The target is an ImmA/IrrE family metallo-endopeptidase from Catenulispora.

Target sequence: MAWDPGEALRRQPELTYVRYKLPPGENGRYFRSLHAIVVDSGLDQAGRRCALTHELIHAETRDDCIPSHWLTDKYEHDIDRQAAARLISLSALISALLWTHDPDELAEELHVDAATLHVRLAHLSRAERAAIATRLTEAFSQLP

Starting minibinder sequence: MSEKARIYAERFKEGAKLVRENMEFFEKFLNMSKEEFIENVKNSKEFRANIAGMIIIIEMYGDLPGLKDYLGILKEKVEKLLKEVEKQ

Here is the predicted structure of the unmutated complex.
């Protein structure tokens, strides 16, 4: 079964999840002292899945020891990479690529927002890229 | 009316509405002891959600002259109390 942020949230009963209007440009927020995750109420389902996954990684990482003044952007990018990898398995990505290469169709098929898809594609490992190429080549060679 | 004045008026109208709608909770929070706050954070998901919403309102509207003093009082108290929760 594919990884699902709703299931992951249910395994952490100490966390409070709420949908609320957040400032423009902010999709989610983790309040460590309140054990609360807020996801922006204006997001569609794909956006909510991505925002929740990002904040769940904050919660499990216990980031209260990370210096915020010079590592914040790098730390957030690392969380973005982890979230994208959880939401988009290699097998699901290959399956979607076999029928479409349009980014909008890929994001819809994979139930993620465009930013999350971009992060996944931009950070494919050498082994993952090779696996994708092999599978696409095999499928293409079977066409008349 | 200037573009900046119109934006301020819209933000003030929105912020004032949210403060009025949450006034009962904000006043309960302001009268709450440290011990009561810590207990509610520990035991009530609804309370935690309400405090998160309050912090967001403070951040979105706490710069507005007509709301700054009241939201500033809320901000000062909640920041102090959250530090006490972190000590637990």
């Amino acid at each position: 079964m594919a990884w699902d942020p709703g299931e992951a949230l249910r395994r952490q009963p100490e966390l409070t999840y709420v949908r609320y209007k957040l400032p423009p440009g902010e999709n989610g927020r983790y309040f460590r002292s309140l054990h609360a995750i807020v996801v922006d109420s204006g997001l569609d389902q794909a956006g909510r899945r991505c925002a929740l996954t990002h904040e769940l990684i904050h919660a499990e990482t216990r980031d209260d020891c990370i210096p915020s003044h010079w590592l914040t952007d790098k730390y957030e990018h690392d969380i973005d990479r982890q979230a994208a990898a959880r939401l988009i398995s290699l097998s699901a990505l290959i399956s979607a690529l076999l029928w479409t290469h349009d980014p909008d169709e890929l994001a819809e098929e994979l139930h993620v927002d465009a930013a999350t898809l971009h992060v996944r594609l931009a950070h494919l490992s050498r082994a993952e890229r090779a696996a994708i190429a092999t599978r696409l080549t095999e499928a293409f060679s079977q066409l008349p | 009316m200037s573009e900046k004045a119109r934006i301020y008026a819209e933000r003030f109208k929105e912020g004032a509405k949210l403060v009025r709608e949450n006034m009962e909770f904000f006043e309960k929070f302001l009268n709450m002891s440290k011990e009561e706050f810590i207990e509610n954070v520990k035991n009530s998901k609804e309370f935690r959600a309400n405090i998160a919403g309050m912090i967001i309102i403070i951040e979105m509207y706490g710069d507005l002259p007509g709301l700054k003093d009241y939201l500033g009082i809320l901000k000062e108290k909640v920041e102090k109390l959250l530090k006490e929760v972190e000590k637990q």

All structures and binding effects described here are computed predictions, not measurements.

What does I55F do in the binder's third helix? The design ranks lower than the starting sequence, which remains the incumbent. Both side chains rest against target Phe31, but with phenylalanine, binder Ala49 loses contact with target Val18. The larger ring finds no new partner and may shift the helix.

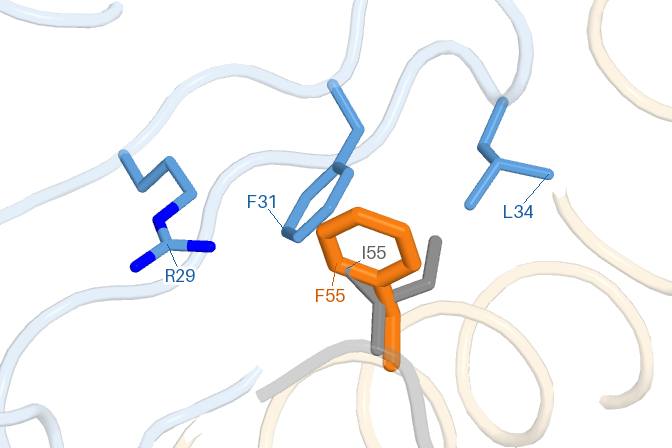
I55F beside target Arg29, Phe31 and Leu34, with the old side chain gray, the new one orange and target residues blue. The close-ups each come from a single predicted structure, whose polar contacts are dashed; only those that persist from model to model count as bonds in the text.

How does I73K, in the fourth helix, fare? It comes out ahead in the prediction and becomes the incumbent. Neither side chain touches the target consistently, so the contacts do not explain the gain. Lysine may simply suit this part of the binder better.

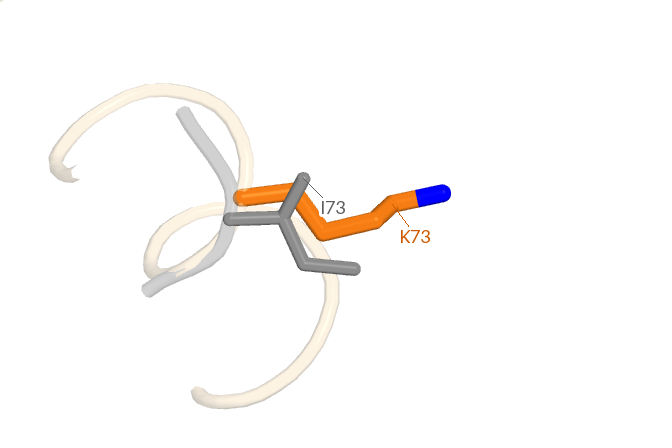
I73K, with no target residue near enough to be drawn.

With Lys73 in the binder, what follows from V41A in the second helix? The modelled interface deteriorates. Valine leans on target Leu34, whereas alanine makes no lasting contact, probably leaving that hydrophobic side chain less well covered.

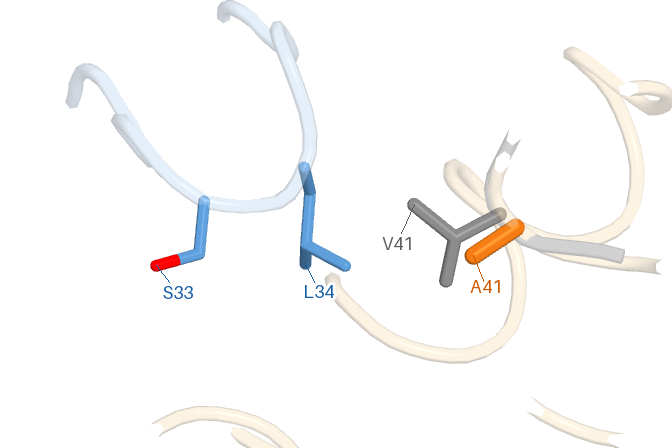
V41A near target Ser33 and Leu34.

What happens when E59R reverses a charge on the third helix? The predicted effect is strongly negative. Binder Glu59 forms a salt bridge with target Arg29. Arginine pairs with target Glu26 instead, but also brings a positive charge close to Arg29. The new pairing apparently cannot offset the lost bridge and the repulsion.

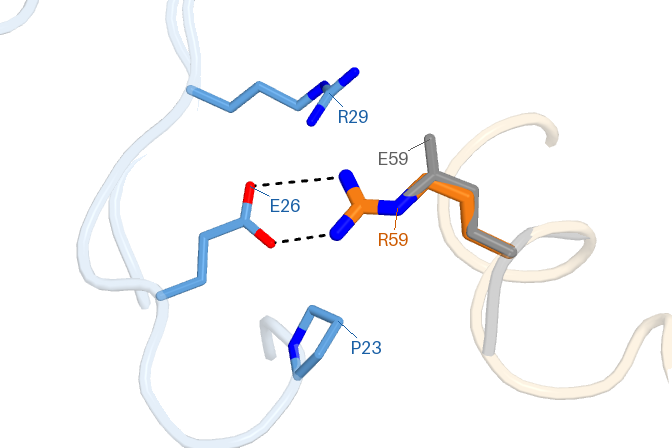
E59R with target Pro23, Glu26 and Arg29.

Where does I51Y, also in the third helix, rank? Far lower than the incumbent. Tyrosine meets target Leu34 as isoleucine does, but binder Leu82 loses its contact with that leucine. The bulky ring may disturb the close fit of the aliphatic side chains around it.

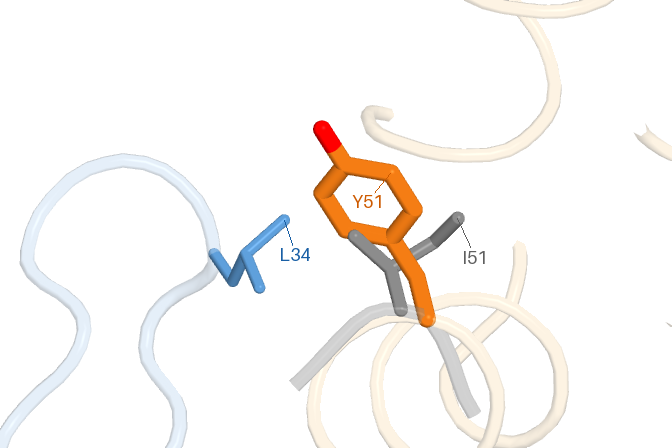
I51Y next to target Leu34.

What is the effect of A52V, one position along? It is predicted to be tolerated, ranking about level, and the incumbent keeps alanine. Valine retains the contact with target Phe31 and reaches target Val38, while binder Glu86 settles against target Ser33. However, binder Ile56 loses touch with Phe31, so gains and losses may cancel.

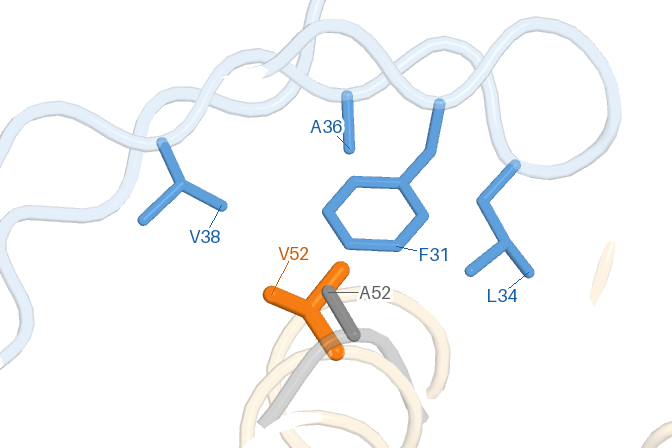
A52V among target Phe31, Leu34, Ala36 and Val38.

How does the model respond to K45E in the third helix? The design comes out behind. Binder Lys45 donates a hydrogen bond to the backbone of target Pro13 and lies against target Thr16. Glutamate cannot donate that bond and only grazes the area. Binder Arg48 also loses its bonds to the backbone of target Glu14 and Leu34, which suggests a wider disturbance that a new contact between binder Glu86 and target Ser33 does not repay.

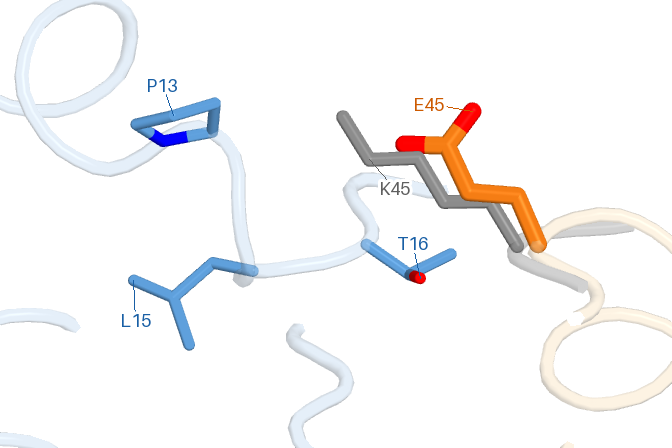
K45E alongside target Pro13, Leu15 and Thr16.

What comes of M60N, further along the same helix? The design ranks lower. Methionine lies across target Lys21 and Pro23, while asparagine makes a hydrogen bond to the Lys21 backbone instead. Nonpolar coverage of this loop seems to be worth more, perhaps because an amide must shed water to form its bond.

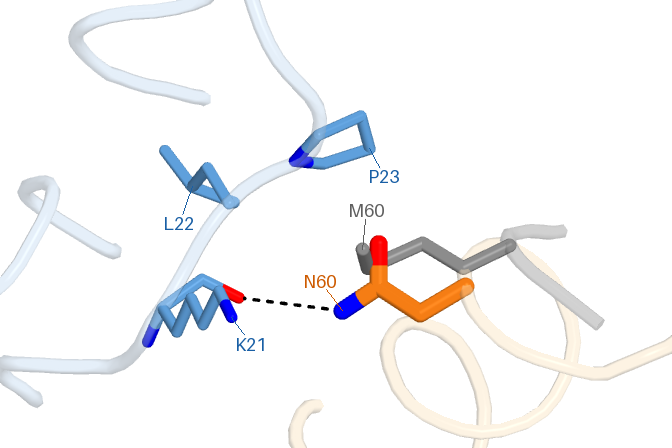
M60N by target Lys21, Leu22 and Pro23.

How does E59T compare with the incumbent? It falls far behind in the prediction. Short, neutral threonine only brushes target Pro23 and Arg29, and the salt bridge to Arg29 is gone. Since no positive charge is introduced, losing the bridge appears costly even without repulsion.

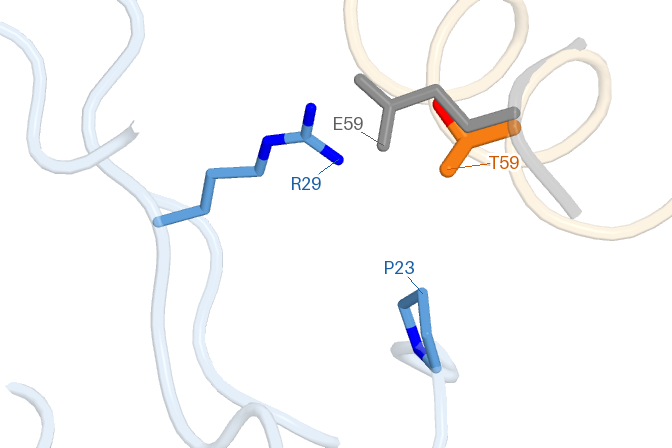
E59T facing target Pro23 and Arg29.

And what about E59M at the same position? It is predicted to be very damaging. Methionine is long enough to lie against target Pro23 and Arg29, and binder Glu86 gains a salt bridge with target Arg32 and contact with target Ser33. Together, the arginine, threonine and methionine designs imply that this site needs a negative charge opposite Arg29, beyond mere reach.

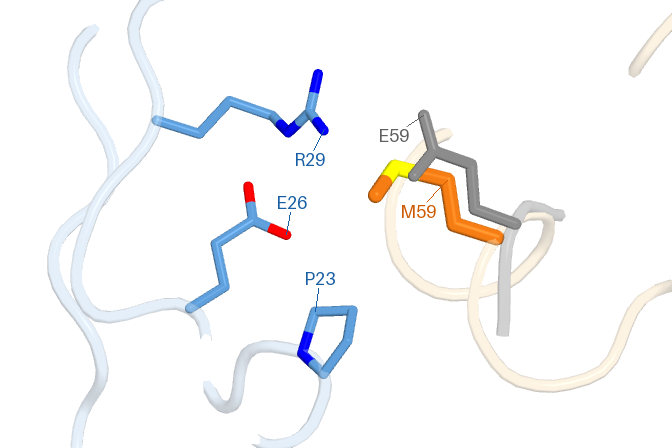
E59M near target Pro23, Glu26 and Arg29.

What does R48H do in the third helix? The modelled interface deteriorates sharply. Binder Arg48 hydrogen-bonds to target Thr16 and the backbone of target Glu14 and Leu34, and also rests on Leu34. Histidine keeps most of this and adds packing against Thr16, but loses the Glu14 bond. That difference hardly explains so large a drop; arginine's length and positive charge may also matter.

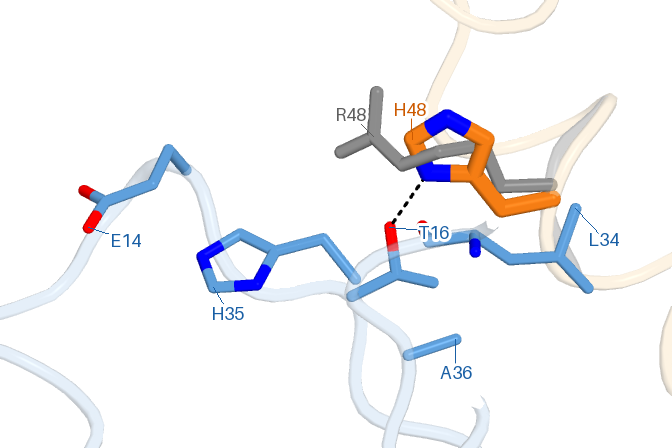
R48H with target Glu14, Thr16, Leu34, His35 and Ala36.

How does E14L, in the binder's first helix, turn out? The predicted effect is negative. Binder Glu14 forms a salt bridge with target Lys21 in the starting model, though the two scarcely meet in the incumbent. Leucine has no consistent target contact, so the cost may be the loss of a loose electrostatic attraction.

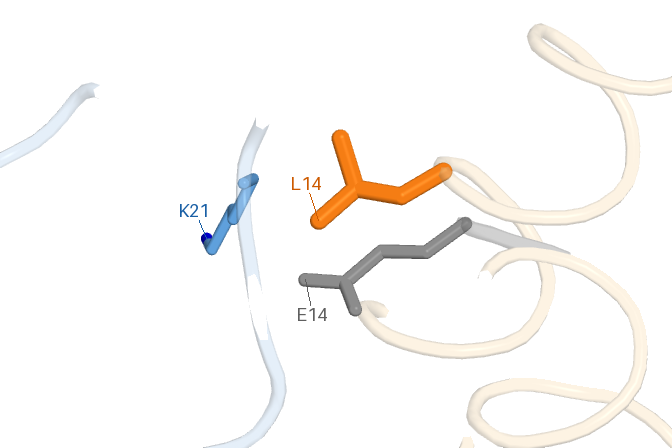
E14L and target Lys21.

What results from K28E, also in the first helix? The ranking is essentially unchanged, and the incumbent keeps lysine. Neither residue engages the target steadily, which fits a position that is indifferent to this charge reversal.

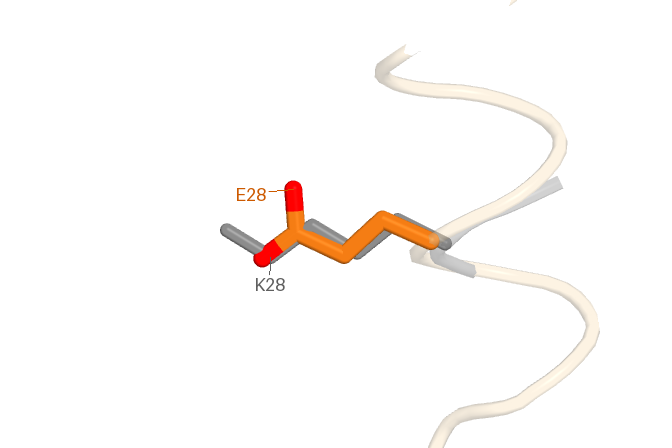
K28E, with no target residue within drawing range.

Where does A52F leave the design? It ranks far lower. Alanine fits against target Phe31, but with phenylalanine the model cannot place the binder reliably, so no new contacts can be read. Given that valine is tolerated, the ring probably exceeds the available space.

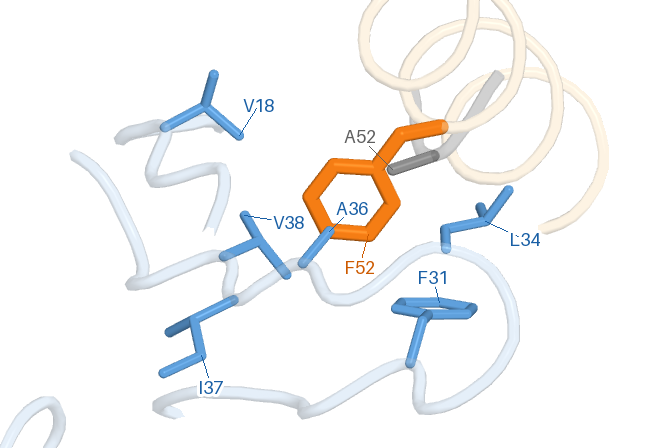
A52F amid target Val18, Phe31, Leu34, Ala36, Ile37 and Val38.

What does the neighbouring change G53R bring? The modelled interface improves, and this design becomes the incumbent. Glycine hardly reaches target Tyr20, whereas arginine lies against both Tyr20 and target Val18. Its long side chain probably helps by covering this strand surface, as no salt bridge appears. Binder Glu86 also gains contact with target Ser33, but that happens in lower-ranking designs too.

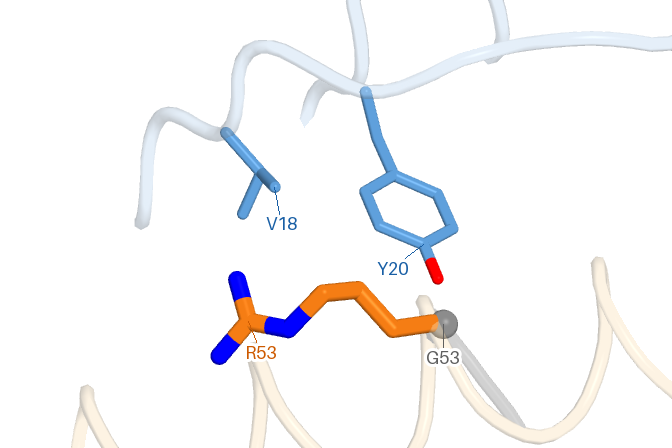
G53R beside target Val18 and Tyr20.

With Arg53 now in the binder, how does A52F fare? It again comes out far behind in the prediction. Alanine's contact with target Phe31 gives way to a complex with no dependable arrangement, suggesting that the adjacent arginine does nothing to make room for the ring.

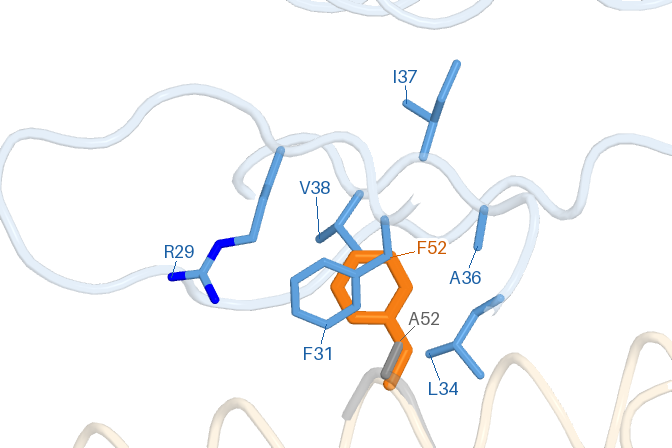
A52F with target Arg29, Phe31, Leu34, Ala36, Ile37 and Val38.

The best design carries I73K/G53R. It ranks far higher than the start, and its interface is predicted with confidence.

Final sequence: MSEKARIYAERFKEGAKLVRENMEFFEKFLNMSKEEFIENVKNSKEFRANIARMIIIIEMYGDLPGLKDYLGKLKEKVEKLLKEVEKQ

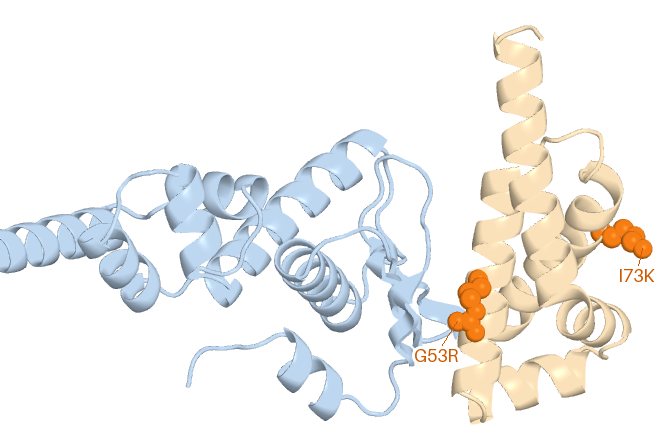
The whole final complex, with the target pale blue, the binder pale orange and the side chains changed by I73K/G53R as orange spheres.

The predictions favor a binder whose third helix carries most of the interface, with a charged anchor toward each end. Binder Lys45 and Arg48 supply long, positive hydrogen-bond donors for the target backbone near Thr16, and binder Glu59 supplies a negative charge opposite target Arg29.

Between these anchors, the models prefer closely fitted aliphatic side chains: binder Val41, Ile51 and Leu82 around target Leu34; a small residue at binder position 52, together with Ile55, against target Phe31; and binder Ile56 on target Tyr20, Leu22 and Val38. Long side chains suit the flanks, with binder Arg53 over target Val18 and Tyr20, and binder Met60 along the target loop from Lys21 to Pro23. Binder Lys73 and Glu14 are also favored, for less evident reasons.

The changes to avoid in the binder, by these predictions, are aromatic rings at 51, 52 and 55, shorter replacements such as alanine at 41 or asparagine at 60, and loss or reversal of the charges at 45, 48 and 59.